# Side-chain swaps in a nanobody designed against a YdhG-like protein

The target was a YdhG-like domain-containing protein from Bacilli. The site consisted mainly of strands and their neighbouring loops.

Target sequence: MDVLETYLTSIEDPVKQEKLRALFAAITKKFPDLVPVIKWNQPMFTAHETFIIGFSVSKPHFSVSPETKCLEQFADAIEKAGYSHTDNIFRIKWTEPIDQALIEDMIAFNLKDKAEMTRFWR

Starting nanobody: EVQLVESGGGVVQPGRSLRLSCAASGFTLSKHYMHWVRQAPGKGLEWIGNIADDGDTNYNPSLKSLVTISRDDSTNTLYLQMNSLRAEDTAIYYCARFDFRTFDLAYWGKGTLVTVSS

The predicted pose of the binder on its target:
Amino acid sequence: MDVLETYLTSIEDPVKQEKLRALFAAITKKFPDLVPVIKWNQPMFTAHETFIIGFSVSKPHFSVSPETKCLEQFADAIEKAGYSHTDNIFRIKWTEPIDQALIEDMIAFNLKDKAEMTRFWR
Amino acid sequence: EVQLVESGGGVVQPGRSLRLSCAASGFTLSKHYMHWVRQAPGKGLEWIGNIADDGDTNYNPSLKSLVTISRDDSTNTLYLQMNSLRAEDTAIYYCARFDFRTFDLAYWGKGTLVTVSS
Repeated sequence: MDVLETYLTSIEDPVKQEKLRALFAAITKKFPDLVPVIKWNQPMFTAHETFIIGFSVSKPHFSVSPETKCLEQFADAIEKAGYSHTDNIFRIKWTEPIDQALIEDMIAFNLKDKAEMTRFWR
Repeated sequence: EVQLVESGGGVVQPGRSLRLSCAASGFTLSKHYMHWVRQAPGKGLEWIGNIADDGDTNYNPSLKSLVTISRDDSTNTLYLQMNSLRAEDTAIYYCARFDFRTFDLAYWGKGTLVTVSS
């Protein structure tokens, strides 16, 4: 949590900071073997040196980057949650509830799908 | 084809200000997260800050009071304003485009050298 806490304290808006803190805490609790990494001020979670899921902030929302295969797998669930998306990310407005179960399901999918991978990206 | 060209580097005296430019072609700057990164002689890469597609900026806390990132959408140009320059700000300065597909800085300019010397 030290690297995640350093990142979180750099977020000046306390509402944004606390929403991400709660999300990262839930991820860490459910998946204690994930390794958090901050690169270019972009937080990500990794497993056995592979990318699992990443996050990026902006003013109206944050973006979730679970890789394209995962987005395709969960496309219906993303749309049902009401989140906008591209081929590579989906976005959660700061004013919207975070569907924590969806994010956890994506992480579980990536952990299983990438269990035998030896490279960082699919 | 994506290209990023930094300019505005050179020799400056300590305490002065300098604005670096990054001319982008082959894509629309305001649709991407854009970053500034520097590398001092003999050192690793140091992240300076970024500007999100909506214009929101984020900075390395150690540099926050000294730098400002902006862009001009009409000229597709990214800027780094640096104030109160010090000898330790001597570095090659790069602009880079974040790629969400790889979750990394995928496109880099060639860099522009800033030398702060009394």

All structures and binding outcomes were computed, so they are plausible estimates and not measurements. Residues are numbered sequentially along each chain, without an antibody numbering scheme.

In the starting model, the binder's framework residues Val37, Leu45, Trp47 and Trp108 surrounded target Trp40. CDR3 lay across the strands, while CDR1 and CDR2 met the target's stretch from Ser56 to Pro60. Each mutant carried one swap in the best binder so far, called the template.

## CDR3 against the target's strands

The predicted interaction between the target and the Phe98 to Leu mutant suffered greatly. In the template, this CDR3 phenylalanine rested against target Gln42, whereas the mutant could not be placed reliably on the target. Leucine is also hydrophobic, so the size or flatness of the ring probably mattered.

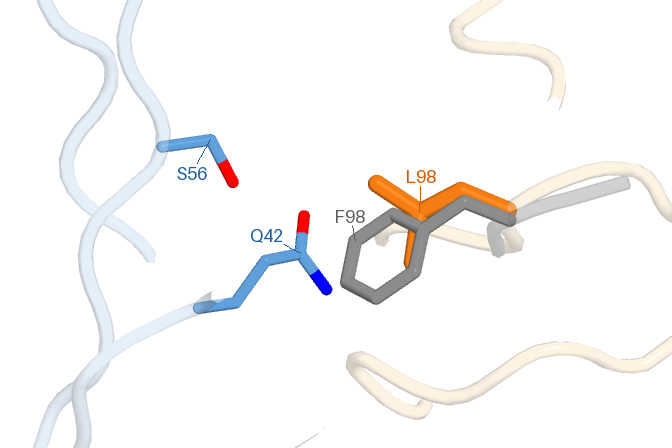
The Phe98 to Leu swap beside target Gln42 and Ser56, with the old side chain in gray, the new one in orange and target residues in blue. Dashes in these pictures mark polar contacts in a single prediction; the discussion ignores those that don't recur across predictions.

Phe103 to Tyr, compared with the template, was predicted to reduce affinity sharply. The CDR3 phenylalanine lay against target Gln42, Met44, Phe51, Gly54, Phe55, Ser65 and Trp121. Tyrosine kept most of this packing and added hydrogen bonds to the backbone of target Pro43 and Phe55. Elsewhere, new polar contacts included a salt bridge from binder Asp53 to target Arg91, while binder Tyr33 lost its packing against target Val57. The gains may not have repaid the cost of burying a hydroxyl in a snug, largely nonpolar site.

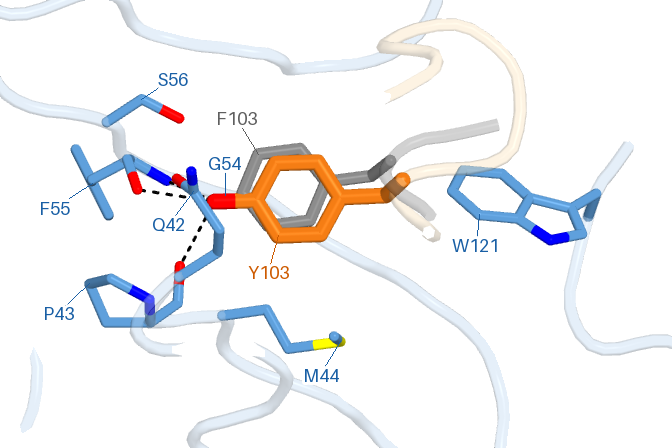
Phe103 to Tyr among target Gln42, Pro43, Met44 and Phe55.

With Phe100 to Pro, the modelled complex seemed more loosely bound. Proline kept the contact with target Ile89 but exchanged target Ser56 for Asn88. Its small ring probably covered this surface less well than phenylalanine, and it may also have constrained CDR3.

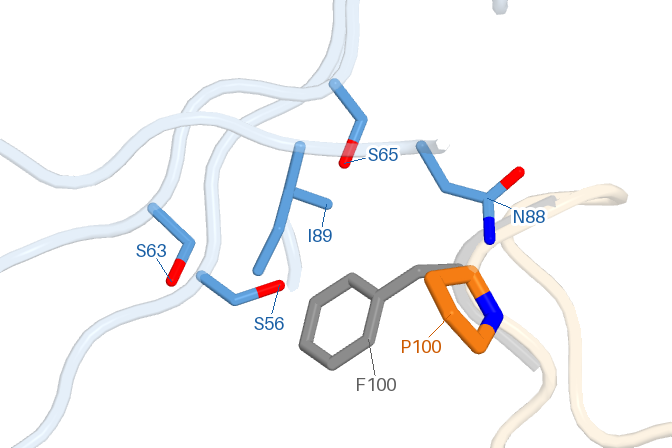
Phe100 to Pro near target Ser56, Asn88 and Ile89.

The computed interaction with the Phe98 to Tyr mutant was much weaker. Phenylalanine had leaned on target Gln42, and adding only a hydroxyl left no trustworthy bound arrangement. Aromatic character alone therefore appeared insufficient here.

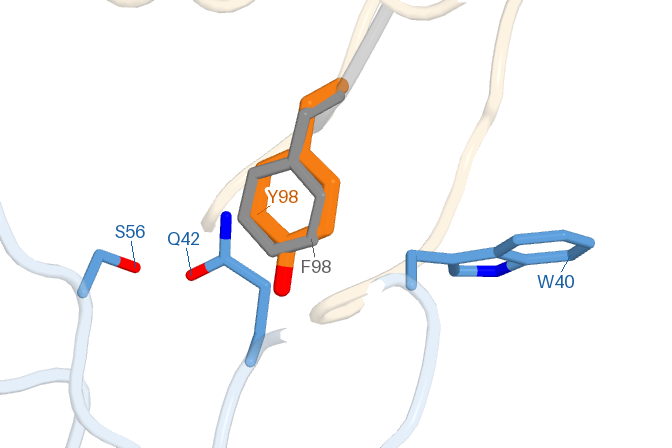
Phe98 to Tyr with target Trp40, Gln42 and Ser56.

## CDR3 near target Trp121

Thr102 to Arg was predicted to enhance affinity, and this mutant became the template. Like threonine, arginine lay against target Trp121, but it also formed a hydrogen bond to that residue through its own backbone. Binder Phe103 meanwhile lost touch with the same tryptophan. No salt bridge appeared, so the benefit may have come from a better-seated loop more than from the added charge.

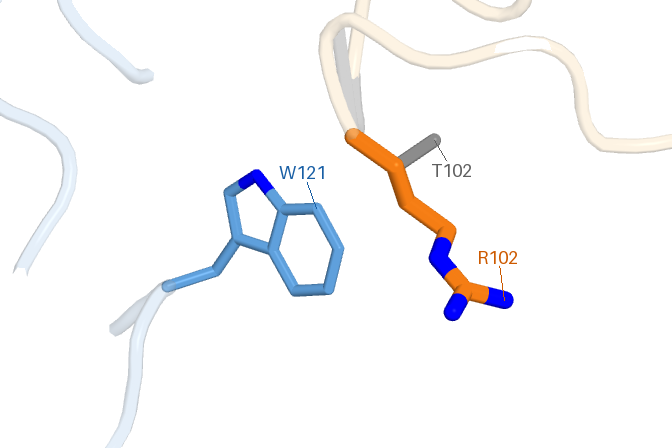
Thr102 to Arg next to target Trp121.

With Asp104 to His, the complex was expected to be less tightly bound. The CDR3 aspartate had made a hydrogen bond to target Trp40, which histidine gave up for contact with target Trp121. That packing was apparently a poor replacement for the polar bond.

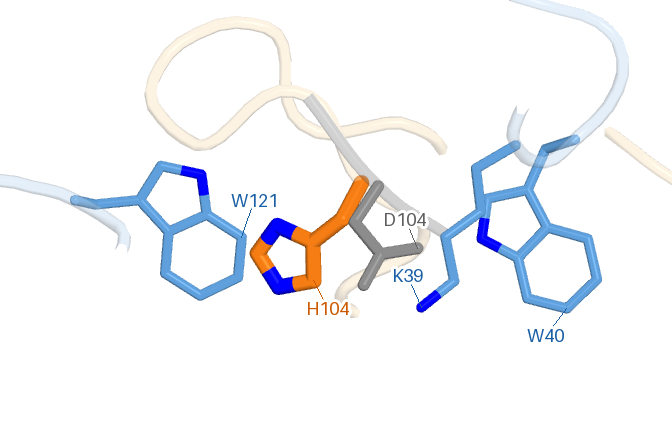
Asp104 to His with target Lys39, Trp40 and Trp121.

The predicted interaction deteriorated severely in the Phe103 to Trp mutant. Phenylalanine had fitted against the strand surface around target Met44, Phe51 and Gly54, but tryptophan yielded no dependable complex. Its larger ring system may have exceeded the available space.

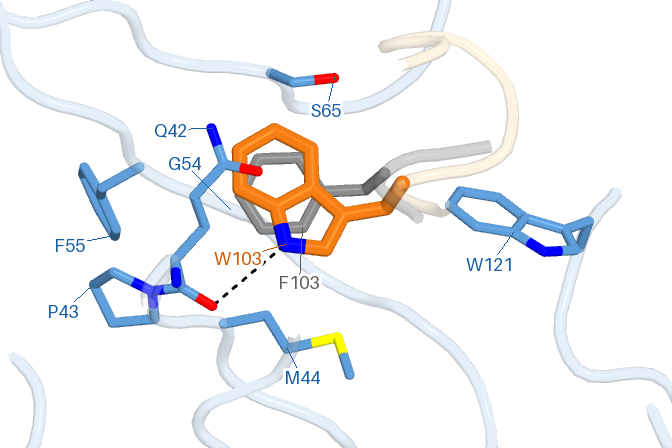
Phe103 to Trp among target Gln42, Met44, Gly54 and Phe55.

## CDR2 and CDR3 around target Gln42, Ser56 and Val57

Asn58 to Leu was predicted to leave affinity about the same, and the swap was not kept. The CDR2 asparagine only grazed target Asn41 and Val57, whereas leucine settled against the valine. This pairing of nonpolar side chains seemed to offer little net benefit.

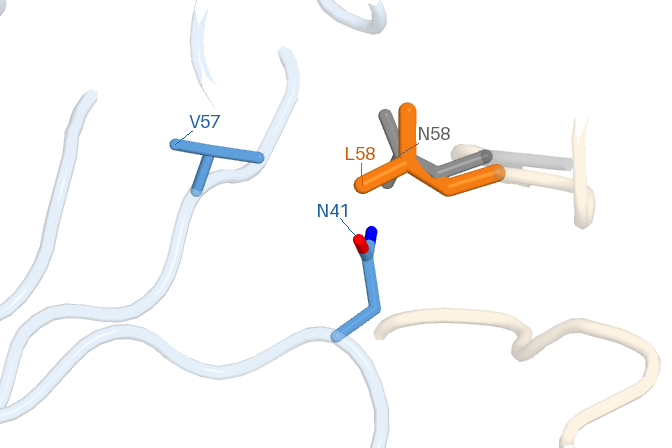
Asn58 to Leu beside target Asn41 and Val57.

With Phe98 to Asn, the modelled complex seemed far more loosely bound. A small amide replaced the ring that had met target Gln42, and the binder's placement became uncertain. Although asparagine can in principle form hydrogen bonds with glutamine, it presumably could not supply the packing of the ring.

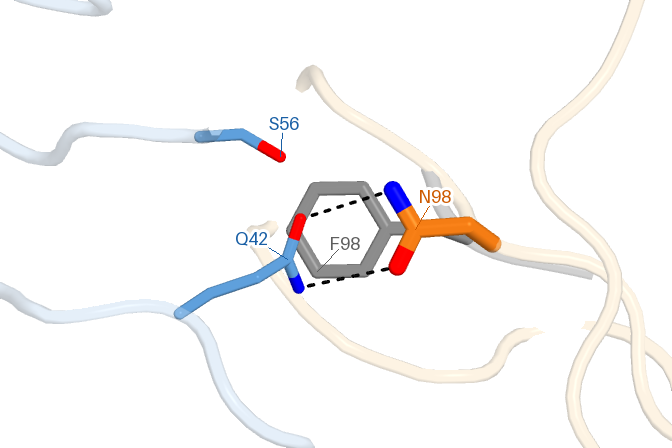
Phe98 to Asn near target Gln42 and Ser56.

The computed interaction between the target and the Phe100 to Met mutant suffered. Methionine touched target Ser56 and Ile89 just as phenylalanine had, so the contacts did not explain the loss. Together with the proline result, it suggested a preference for a broad, flat side chain.

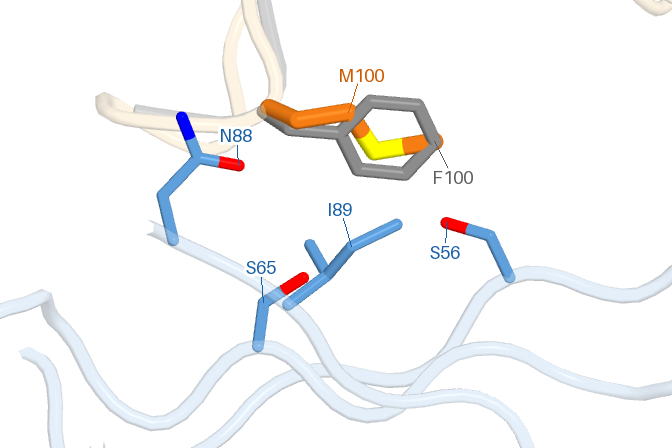
Phe100 to Met with target Ser56, Ser65, Asn88 and Ile89.

Asp104 to Gly, relative to the template, was predicted to lower affinity. Glycine made only marginal contact with target Trp40, where aspartate had formed a hydrogen bond. As with histidine, losing that bond was a likely cause, and extra loop flexibility may have contributed.

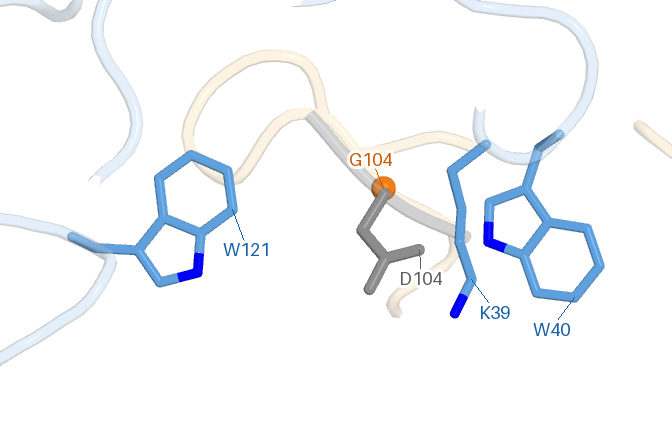
Asp104 to Gly near target Lys39, Trp40 and Trp121.

With Phe103 to Leu, binding was expected to be much looser. The template's extensive packing around target Met44, Phe51 and Gly54 gave way to a model with no reliable binding position. Glycine leaves a shallow surface on a strand that an aromatic ring can cover, and branched leucine probably matched it poorly.

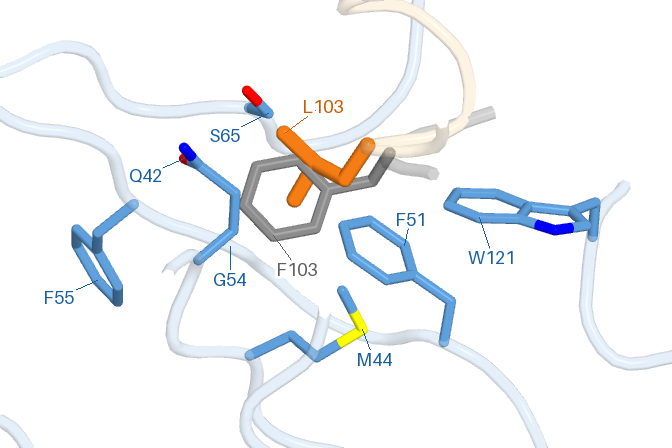
Phe103 to Leu among target Met44, Phe51, Gly54 and Phe55.

## CDR2 and CDR1 along target Ser56 to His61

The predicted interaction benefited from Asp54 to Gln, which joined Arg102 in the template. The CDR2 aspartate had formed hydrogen bonds to target Ser58 and the backbone of target Lys59. Glutamine instead rested on target Pro60. A longer, neutral side chain may have suited this loop because it is less costly to remove from water, although the contacts alone did not show why the exchange was favorable.

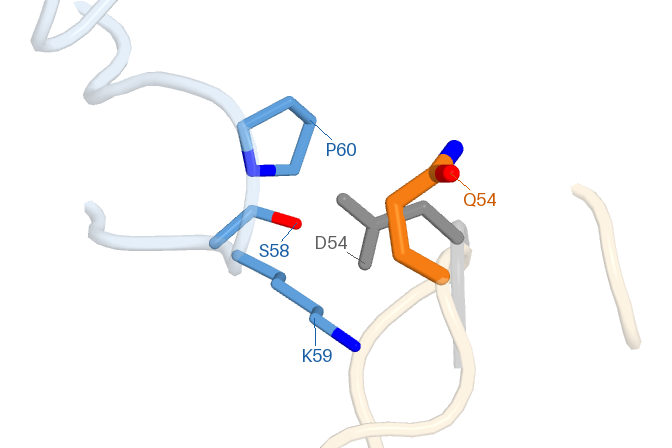
Asp54 to Gln beside target Ser58, Lys59 and Pro60.

Tyr33 to Trp was predicted to enhance affinity greatly and was also carried forward. The CDR1 tyrosine had touched target Ser56 and formed a hydrogen bond to the backbone of target Val57. Tryptophan lost that bond but spread across target Gln42, Ser56, Val57 and Ser58. In addition, binder His35 gained a hydrogen bond to target Gln42, and binder Gln54 reached target His61. The wider ring probably filled the interface better and helped to position other binder residues.

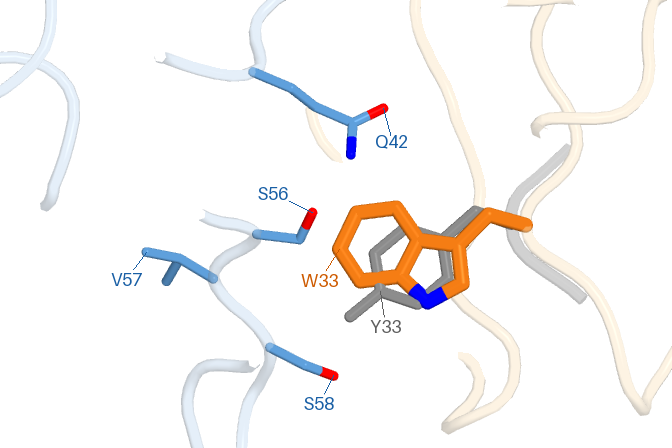
Tyr33 to Trp with target Gln42, Ser56, Val57 and Ser58.

## CDR3 along target Lys39 to Met44

With Phe98 to Arg, the modelled complex seemed much less tightly bound. Arginine replaced ring packing with hydrogen bonds to target Gln42 and Ser56, and binder Phe103 picked up contacts. However, binder Trp33 lost target Gln42, and binder His35 lost both its bond to that glutamine and its contact with target Trp40. The long, charged side chain may have disturbed a cluster that fitted phenylalanine closely, consistent with the other swaps here.

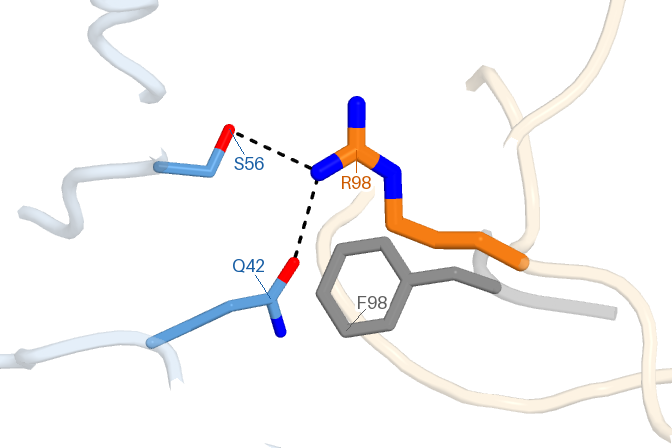
Phe98 to Arg beside target Gln42 and Ser56.

The computed interaction with the Phe103 to Ile mutant suffered heavily. Isoleucine stayed in the same site but no longer reached target Pro43 or Phe55. Binder Trp33 and His35 also lost the same contacts as in the preceding mutant. Incomplete filling of this site may thus have loosened the adjoining interface.

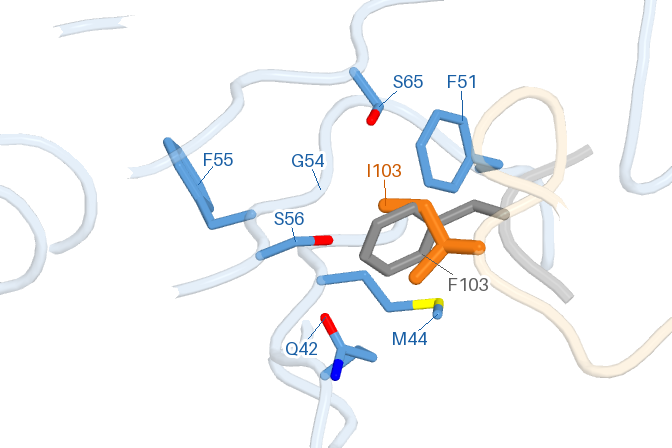
Phe103 to Ile among target Gln42, Met44, Phe51 and Phe55.

Asp104 to Pro, compared with the template, was predicted to reduce affinity steeply. In this template, aspartate made a salt bridge to target Lys39 as well as its hydrogen bond to target Trp40. Proline's side chain can make neither, and no credible complex emerged. Its restricted backbone may also have distorted CDR3.

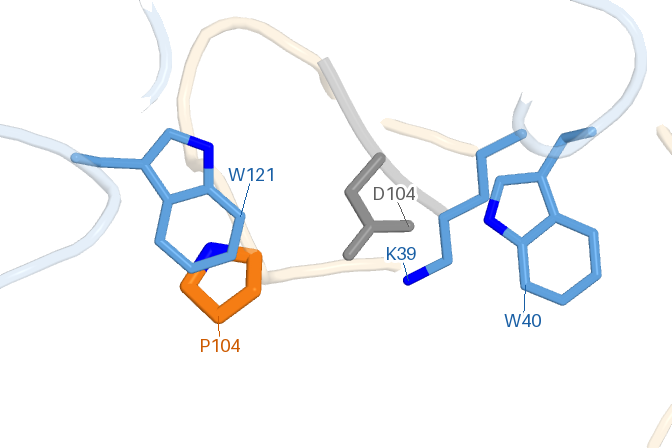
The Asp104 to Pro mutant laid onto the earlier design's pose, with target Lys39, Trp40 and Trp121.

## CDR2 at target Ser58 and Lys59

With Asp56 to Tyr, the predicted complex seemed more loosely bound. Tyrosine lay along target Val57, Ser58 and Lys59 but lacked the aspartate's hydrogen bonds to the serine and the lysine backbone. Binder Gln54 also parted from target His61, and binder Phe103 from target Pro43. The added bulk apparently did not make up for a well-placed hydrogen-bond acceptor.

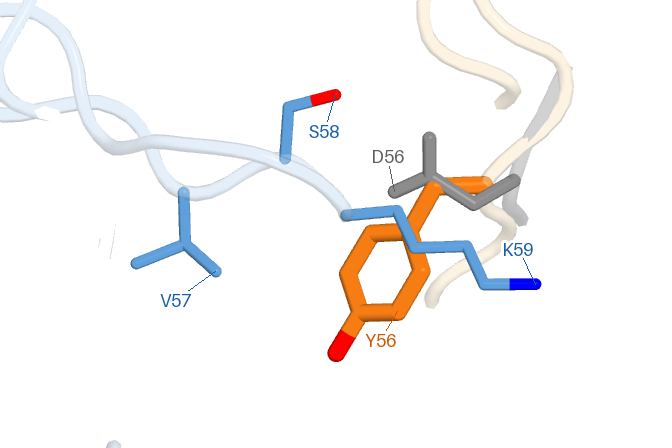
Asp56 to Tyr beside target Val57, Ser58 and Lys59.

## The interface as a whole

The best design combined Thr102 to Arg, Asp54 to Gln and Tyr33 to Trp. It was predicted to bind far better than the starting nanobody, and its interface was modelled with confidence.

Final sequence: EVQLVESGGGVVQPGRSLRLSCAASGFTLSKHWMHWVRQAPGKGLEWIGNIADQGDTNYNPSLKSLVTISRDDSTNTLYLQMNSLRAEDTAIYYCARFDFRRFDLAYWGKGTLVTVSS

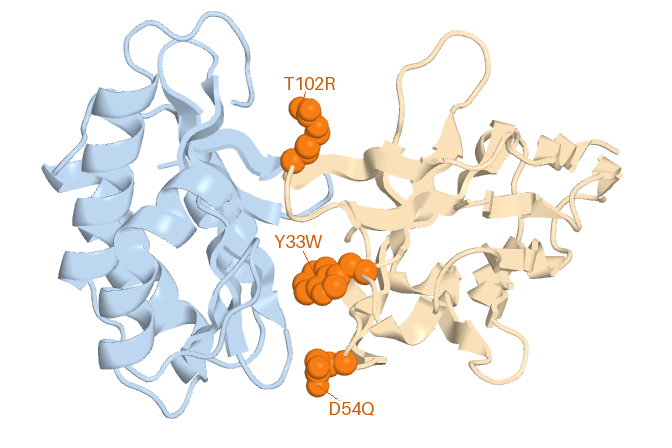
The whole final complex, with the target in pale blue, the binder in pale orange and the side chains that differ from the start as orange spheres.

The predictions favored a binder built around the CDR3 phenylalanines: Phe103 on the surface around target Met44, Phe51 and Gly54, Phe98 against target Gln42, and Phe100 against target Ser56 and Ile89. Binder positions 98 and 103 were the least tolerant, with even other aromatic residues faring much worse. Aspartate was preferred at binder position 104, facing target Lys39 and Trp40, and at position 56, facing target Ser58 and Lys59. The hydrophobic framework contacts around target Trp40 were retained but never varied.

Around this core, the models favored a broad tryptophan ring at binder position 33, a neutral glutamine at 54 and an arginine at 102, while leucine at 58 made little difference. They argued against aliphatic or polar replacements for the phenylalanines, proline at binder positions 100 and 104, and new hydrogen bonds gained at the expense of the core's close fit.